Side-chain replacements in a minibinder against a DUF3617 family protein

The target, a DUF3617 family protein from Pseudomonadota: MNRNRIHNMLAFCILAMTTQTGIAASNSIPEVSQVRGLLLSAIESKSGTADAWLVGPMAQKLRAETQAPDGTKVRATVSTVAEIRPGCKRLRLILAMPSHKMLTRNGTHEAFQMAYELNLCRDGQPPQVSSVGLEKTP

The starting minibinder, 77 residues long: MSKEEIVKLGLKYLRAMGFPIEPGTKMEFKPDNGDLKVEIIEIIDEDRVLAKVIDSDGNEEYFTIDLKDIEPDFDNF

The two are predicted to dock like this:
């Protein structure tokens, strides 16, 4: 008898509280033929992110330019770097081919990736820098 | 792919996405020529831009890119 009662100090507070906001990323990933709509989705999204497979002419061109095999999947992911003003964000866009490994100068193989930081406003206007001293309360 | 060709590829995609090329535009590439960080330094004139490329060893190179060389050929609908 018994260890049930004595070892409870060694019992672990199970961090059973994974936050529910930690969404499992195993959901089906949509396909898009143009990245601009994906970028706008990230602006509209409460998470500030968007994720898709890129298909169509842009994906075909990327494969050709990087000498990737036909059918290599291109992943487009967007995250928010900063809010500039309502409806305007600085976004990070990553275009990747996770299955297209390329030899690096260090002798390792790494997946191809291009990344951008972009400013995008839903209204099509440039970010206003002169009149928005309140954009980020100092 | 050469560093210049990688820069041109990145700029083609930027334009195909409908974004302007402007001073301070930043791109990063992996891995074909190591990790490359690219910044557009200057719009030289209506036809040319100056790009700075920094490789993973910290070496800097500058390229004058003709905008005609980066027109997207898959984006006109």
């Amino acid at each position: 008898m018994n260890r049930n009662r004595i070892h409870n100090m060694l019992a672990f507070c199970i961090l059973a509280m994974t936050t529910q906001t930690g969404i499992a990323a195993s959901n089906s990933i949509p396909e898009v033929s143009q990245v601009r709509g994906l970028l706008l989705s990230a602006i509209e999204s409460k998470s500030g992110t968007a994720d898709a497979w890129l298909v169509g002419p842009m994906a075909q061109k990327l494969r050709a330019e990087t000498q990737a095999p036909d059918g290599t999947k291109v992943r487009a992911t967007v995250s928010t770097v900063a809010e500039i003003r309502p409806g305007c964000k600085r976004l990070r866009l990553i275009l990747a081919m996770p299955s297209h490994k390329m030899l690096t100068r260090n002798g390792t193989h790494e997946a191809f990736q291009m990344a951008y930081e972009l400013n995008l406003c839903r209204d099509g206007q440039p970010p206003q820098v002169s009149s928005v001293g309140l954009e980020k309360t100092p | 792919m050469s560093k210049e060709e990688i820069v041109k590829l990145g700029l083609k995609y930027l334009r195909a996405m409908g974004f302007p090329i402007e001073p301070g535009t930043k791109m990063e590439f992996k891995p074909d020529n190591g990790d490359l960080k690219v910044e557009i330094i200057e719009i030289i004139d209506e036809d040319r831009v100056l790009a700075k490329v920094i490789d993973s060893d910290g070496n800097e190179e500058y390229f004058t890119i003709d905008l005609k060389d980066i027109e997207p050929d898959f984006d006109n609908f």

The site on the target has a helical side, including Val35, Leu39, Met58, Lys61 and Glu65, and a sheet side, including Arg92 and a strand running through Ala115 and Tyr116. The binder lays its first helix across this surface and pairs its first strand with the target's strand.

All structures and effects on binding here are computational judgments of a predicted interface, not measurements. Each candidate is made from the running best, initially the starting design, and every replacement is in the binder.

1. Are Lys3Met, Tyr13Phe and Phe19Asp predicted to leave the target bound more firmly than the running best does? Lys3 grazes target Arg105, Tyr13 hydrogen-bonds to the backbone of target Met58 and Leu62, and Phe19 rests against target Leu39, Leu118 and Leu120. No, less firmly, by prediction. Phe13 keeps its packing without those bonds, and Asp19 hardly reaches the target. Placing a charge beside three leucines is a likely cost.

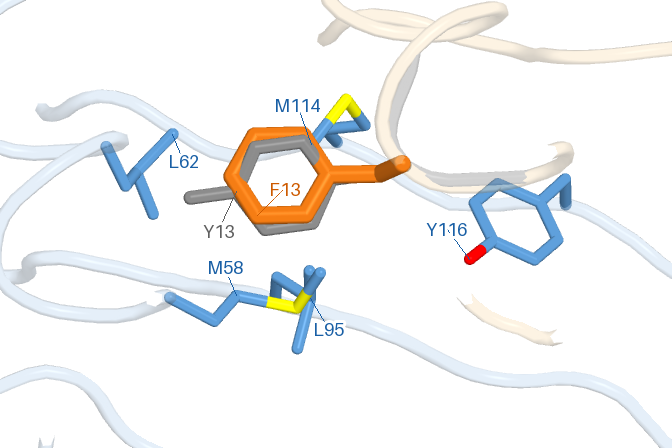
Tyr13Phe beside target Met58, Leu62 and Met114, with the old side chain gray, the new one orange and the target's residues blue. These views use one predicted model apiece and draw its polar contacts as dashes; the text follows the consensus of the predictions, so the two can differ.

2. Where does the prediction put a candidate with Met17Ala, Phe19Ser and Lys26Ala: stronger binder, weaker binder or no change? Met17 nestles among target Val35, Met58, Leu93 and Tyr116, Phe19 covers the leucine patch, and Lys26 skims the target's strand. A far weaker binder, as computed. No reliable pose emerges, but shrinking two large hydrophobic side chains plausibly hollows out the interface.

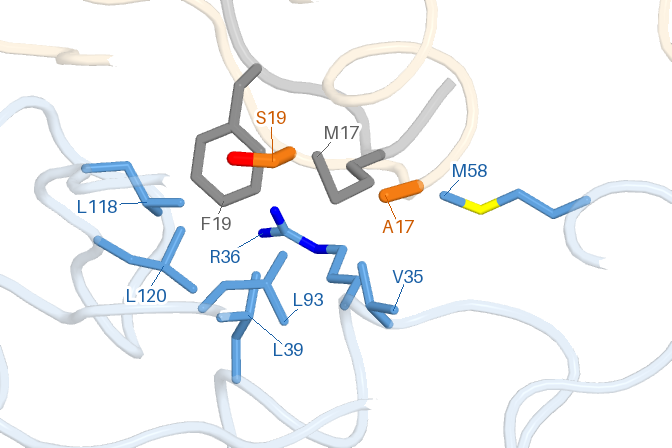
Met17Ala and Phe19Ser, with target Val35, Leu39, Met58 and Leu93.

3. Would Phe77Trp help or hurt the interaction with the target? Phe77, the binder's last residue, only brushes target Pro57. It is predicted to help greatly, and this becomes the running best. Trp77 lies against target Met58 and Lys61, suggesting that the larger ring reaches helical surface that the smaller one misses.

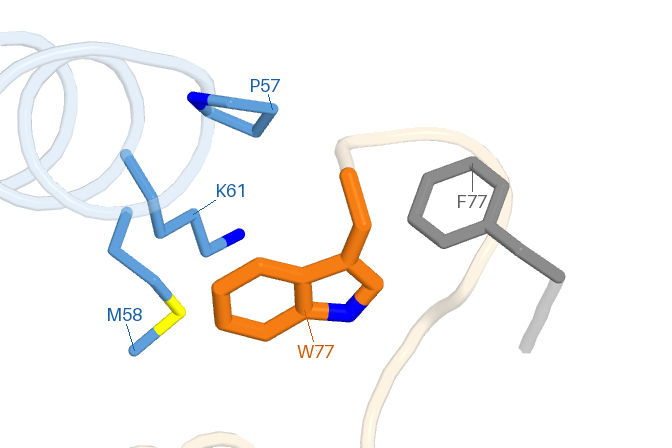
Phe77Trp, with target Pro57, Met58 and Lys61.

4. Is the target expected to be held more firmly with Phe19Asp, Lys26Tyr and Glu28Phe? Phe19 now contacts target Arg36, Leu39 and Leu120. Lys26 and Glu28 pair backbones with target Glu117 and Ala115, and Glu28 forms a salt bridge with target Arg92. No, far less firmly, the prediction says. The binder cannot be placed with confidence, perhaps because a hydrophobic anchor and a charge pair disappear together.

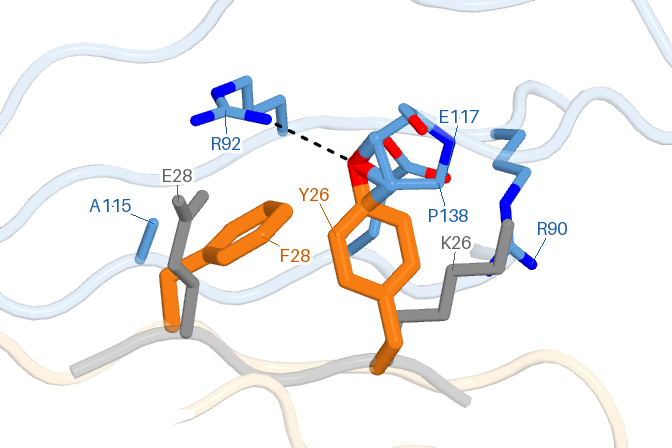
Lys26Tyr and Glu28Phe, with target Arg90, Arg92, Ala115 and Glu117.

5. Are Lys26Asp, Glu28Phe and Trp77Tyr computed to make a stronger binder, a weaker one or no change? The first two positions pair with the target's strand, while Trp77 leans on target Met58 and Lys61. A weaker one, as modelled. The backbone pairing survives, and Asp26 gains a salt bridge to target Arg90, though near the like charge of target Glu117. Phe28 cannot bridge to target Arg92 and Tyr77 merely grazes target Gln34, so either loss could be responsible.

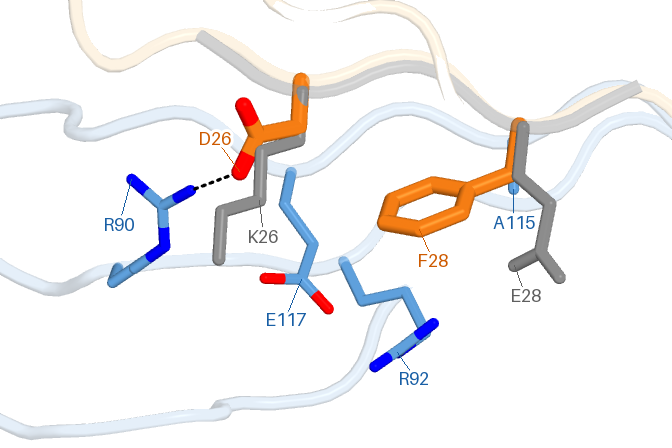
Lys26Asp and Glu28Phe, with target Arg90, Arg92 and Glu117.

6. Would Glu22Gln, Met27Leu and Asn33His help or hurt? Met27, in the first strand, sits against target Tyr116, while loop residues Glu22 and Asn33 make little or no contact. They are expected to hurt. Leu27 still meets that tyrosine, and the backbone hydrogen bond from binder Gly18 to target Arg36 is lost. The contacts do not single out a cause.

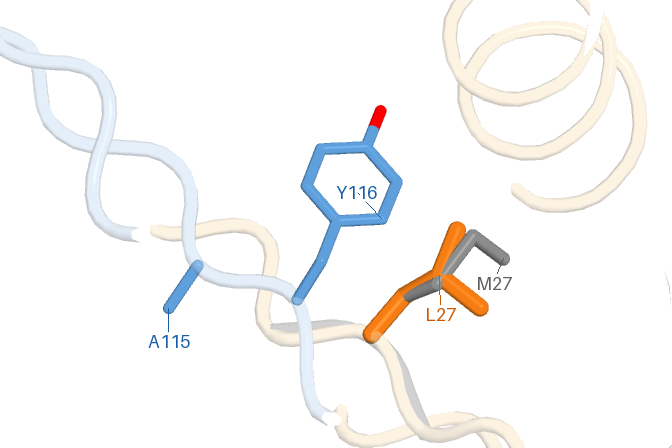
Met27Leu, with target Ala115 and Tyr116.

7. Do Gly10Phe, Met17Tyr and Asn33Arg give a firmer modelled hold? Gly10, in the first helix, hydrogen-bonds through its backbone to target Tyr116, Met17 fills a hydrophobic pocket, and Asn33 brushes target Asn106. No, the predicted hold is far looser. The pose shifts, Phe10 loses the hydrogen bond, and Tyr17 misses target Val35 and Leu93. Two added rings probably keep the helix from seating closely.

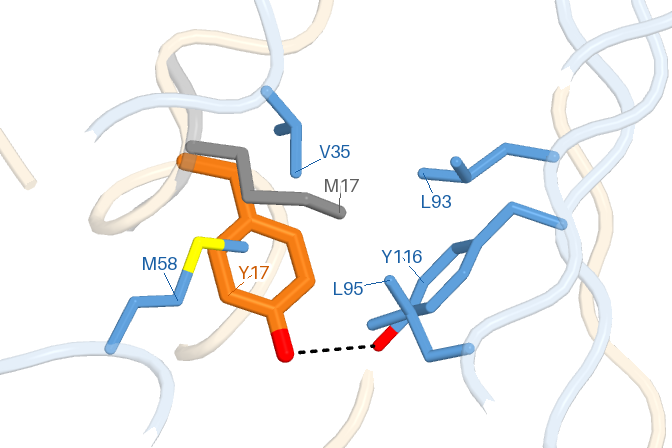
Met17Tyr, with target Val35, Met58, Leu93 and Tyr116.

8. Which bin fits the predicted binding of Glu28Val: stronger, weaker or unchanged? Glu28 bonds to target Ala115 through its backbone and to target Arg92 through its charge. Far weaker, by computation, with no dependable pose. Valine generally suits a strand, so this lone replacement points to the missing salt bridge as the likely reason.

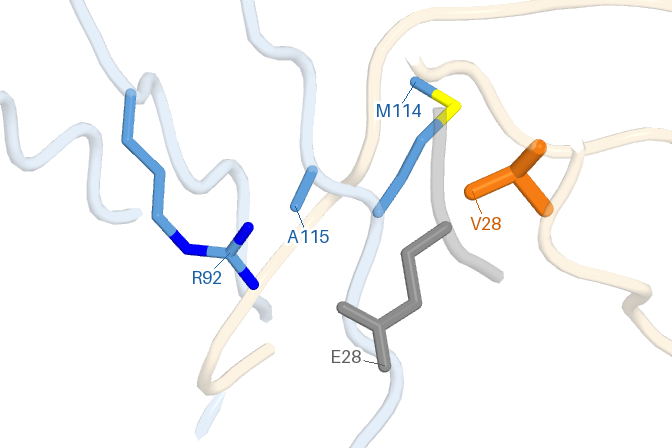
Glu28Val, with target Arg92, Met114 and Ala115.

9. Would Phe19Leu, Thr25Ile and Ile70Thr help or hurt the computed binding? Phe19 lies against target Arg36, Leu39 and Leu120, Thr25 skims target Glu117, and Ile70 has no steady contact. They help, in the prediction, and all three pass into the running best. Leu19 keeps target Leu39, Ile25 lightly meets target Glu117 and Leu118, and Thr70 stays clear. Leucine preserves the hydrophobic character of position 19, but the contacts do not explain the gain.

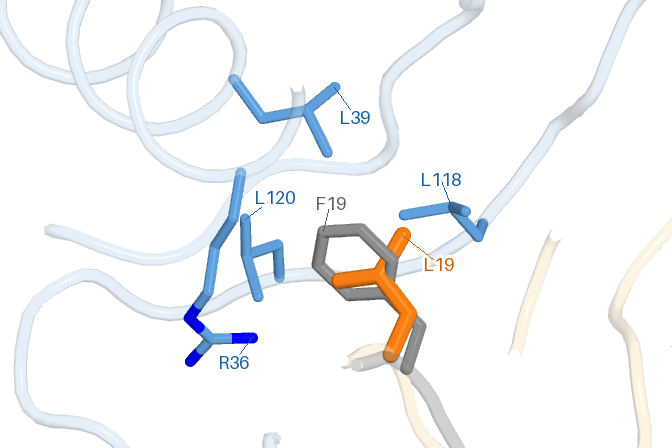
Phe19Leu, with target Arg36, Leu39, Leu118 and Leu120.

10. Is the target predicted to be bound more firmly after Tyr13Phe, Leu14Ala and Met27Val? Tyr13 sits among target Met58, Lys61, Leu62 and Met114, and both Leu14 and Met27 touch target Tyr116. No, far less firmly, as modelled. All three positions still make contact, though binder Leu19 slips from target Leu39 to Leu118. Two smaller side chains may enclose target Tyr116 less snugly.

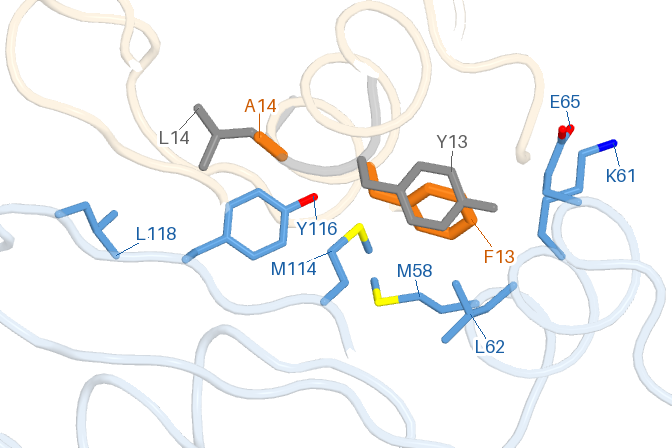
Tyr13Phe and Leu14Ala, with target Leu62, Met114 and Tyr116.

11. Stronger, weaker or no change: what is expected from Gly10Phe, Glu22Leu and Phe74Asp? Gly10 bonds to target Tyr116, Glu22 grazes target Asn119, and Phe74 rests on target Lys61. Weaker predicted binding. Phe10 keeps the backbone bond this time and reaches target Met114, while Leu22 meets target Pro126. However, binder Phe29 moves off that methionine and Asp74 has no steady contact, so crowding or the lost ring at 74 may outweigh the additions.

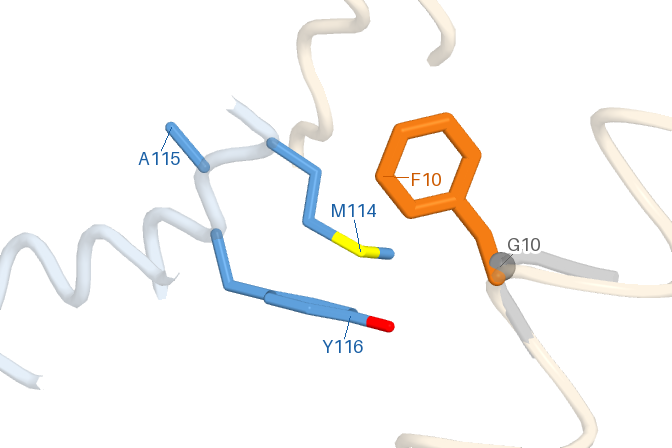
Gly10Phe, with target Met114, Ala115 and Tyr116.

12. Would Ala16Gly, Asp32Leu and Trp77Phe help or hurt? Ala16 just reaches target Met58, Asp32 has no steady partner, and Trp77 covers target Pro57 and Met58. They are computed to help, and all three carry forward. Leu32 settles against target Met102 and Phe112, the backbone of Phe77 hydrogen-bonds to target Gln34, and binder Lys12 and Tyr13 gain polar contacts with target Glu65. The hydrophobic contact at 32 is a plausible source of the gain, though it is not tested alone.

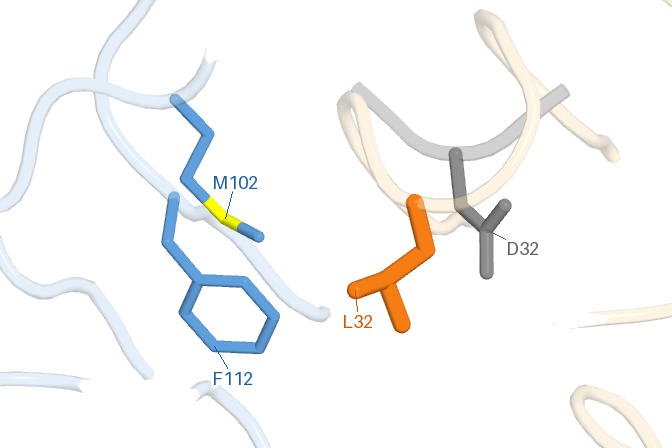
Asp32Leu, with target Met102 and Phe112.

13. Is a candidate with Tyr13Leu, Ile21Pro and Asn76Asp expected to bind the target more firmly? Tyr13 now combines its packing with hydrogen bonds to target Lys61, Leu62 and Glu65, while the other two lack steady contacts. No, about as firmly, by prediction, so the running best stands. Leu13 retains most of the packing without those bonds, which suggests that hydrophobic bulk matters more here than the hydroxyl.

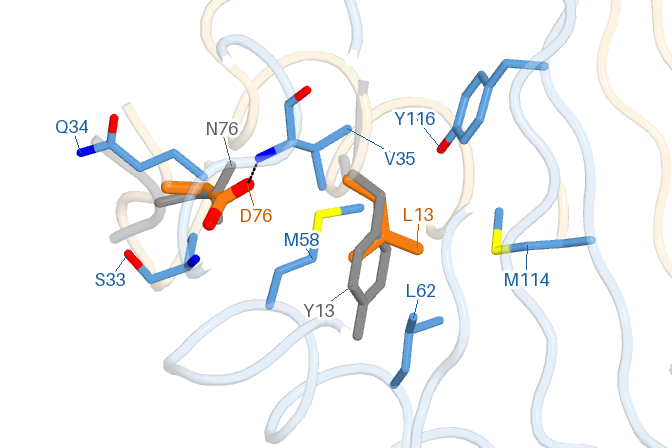
Tyr13Leu and Asn76Asp, with target Gln34, Met58, Leu62 and Met114.

14. Do Gly16Ala, Leu32Met and Asn76Thr, once modelled, sort as stronger, weaker or no change? Gly16 skims target Met58, Leu32 contacts target Met102 and Phe112, and Asn76 has no regular partner. Essentially no change in expected binding, and none is kept. Thr76 gains target Pro57 and Met58, while Met32 retains only target Phe112 and binder Lys12 loses its salt bridge. Gains and losses may cancel.

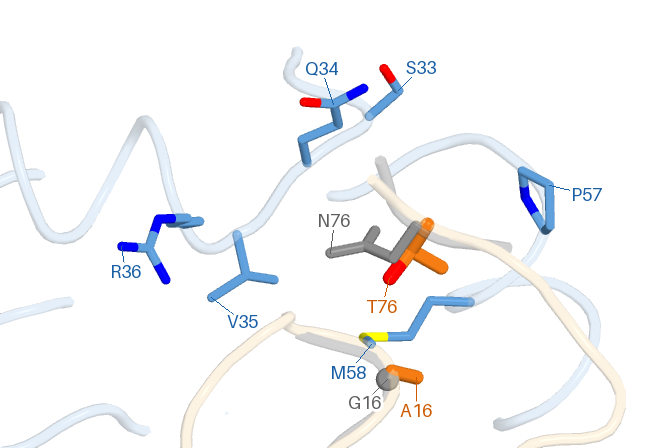
Asn76Thr and Gly16Ala, with target Val35, Pro57 and Met58.

15. Would Phe74Met help or hurt? Phe74, in the binder's tail, lies against target Met58 and Lys61. Neither, really, in the prediction, and the running best stays. Met74 touches target Pro57 instead, while the binder gains contacts with target Arg105 and loses some with target Glu65. This edge of the site seems to accept another hydrophobic side chain.

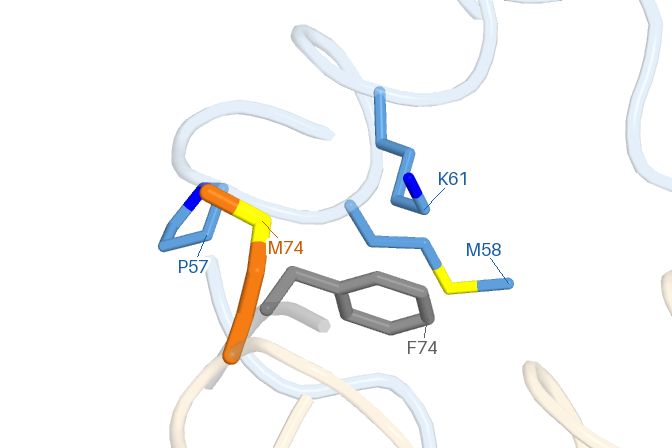
Phe74Met, with target Pro57, Met58 and Lys61.

16. Are Glu28Gln, Phe29Tyr and Asp73Glu predicted to leave the target more firmly bound? Glu28 and Asp73 form salt bridges with target Arg92 and Lys61 respectively, and Phe29 rests on target Met114. No, less firmly, as computed. Tyr29 and Glu73 keep their partners, whereas Gln28 retains the backbone pairing but loses the bridge. Glutamine is close to glutamate in shape, so the missing charge is the likeliest cause.

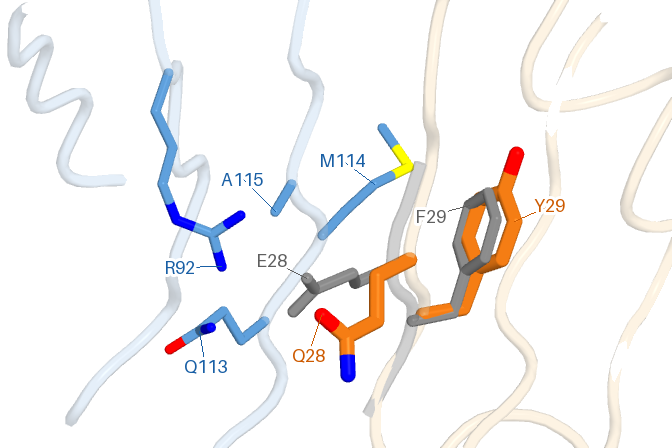
Glu28Gln and Phe29Tyr, with target Arg92, Met114 and Ala115.

The best design overall is candidate 12, which differs from the start by Ala16Gly, Phe19Leu, Thr25Ile, Asp32Leu and Ile70Thr. Its predicted binding is far better than the start's, and its interface is modelled with confidence.

Its sequence: MSKEEIVKLGLKYLRGMGLPIEPGIKMEFKPLNGDLKVEIIEIIDEDRVLAKVIDSDGNEEYFTIDLKDTEPDFDNF

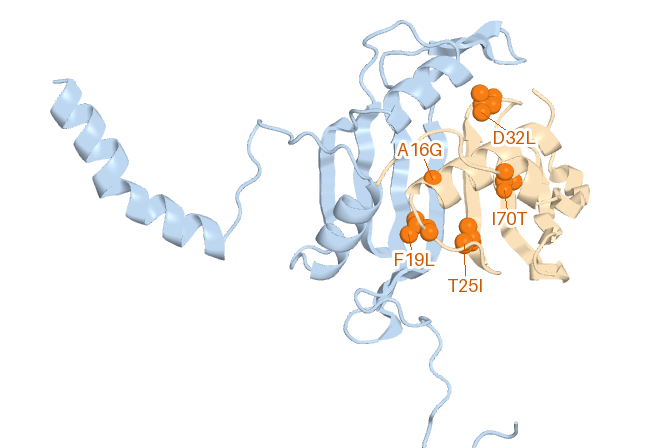
The whole final complex, with the target pale blue, the binder pale orange and the side chains that differ from the start as orange spheres.

What does this target want from a binder? The predictions favor a strand whose positions 26, 28 and 30 pair with the backbone of target Glu117, Ala115 and Gln113, with glutamate at 28 facing target Arg92. Every candidate that removes this charge fares worse.

They also favor a closely fitted hydrophobic face on the binder: glycine at 10, tyrosine or leucine at 13, methionine at 17, leucine or phenylalanine at 19, and Leu14 and Met27 around target Tyr116. At the edges, hydrophobic residues suit binder position 32, beside target Phe112, and position 74, beside the target's helical side. Tryptophan at 77 gives a large predicted gain on its own, yet the best design does without it.

The predictions argue against polar residues at 19, a ring at 10, alanine or tyrosine at 17, phenylalanine at 13, and smaller side chains at 14 and 27. These cautions rest on grouped replacements, so each is less certain than the case for keeping Glu28.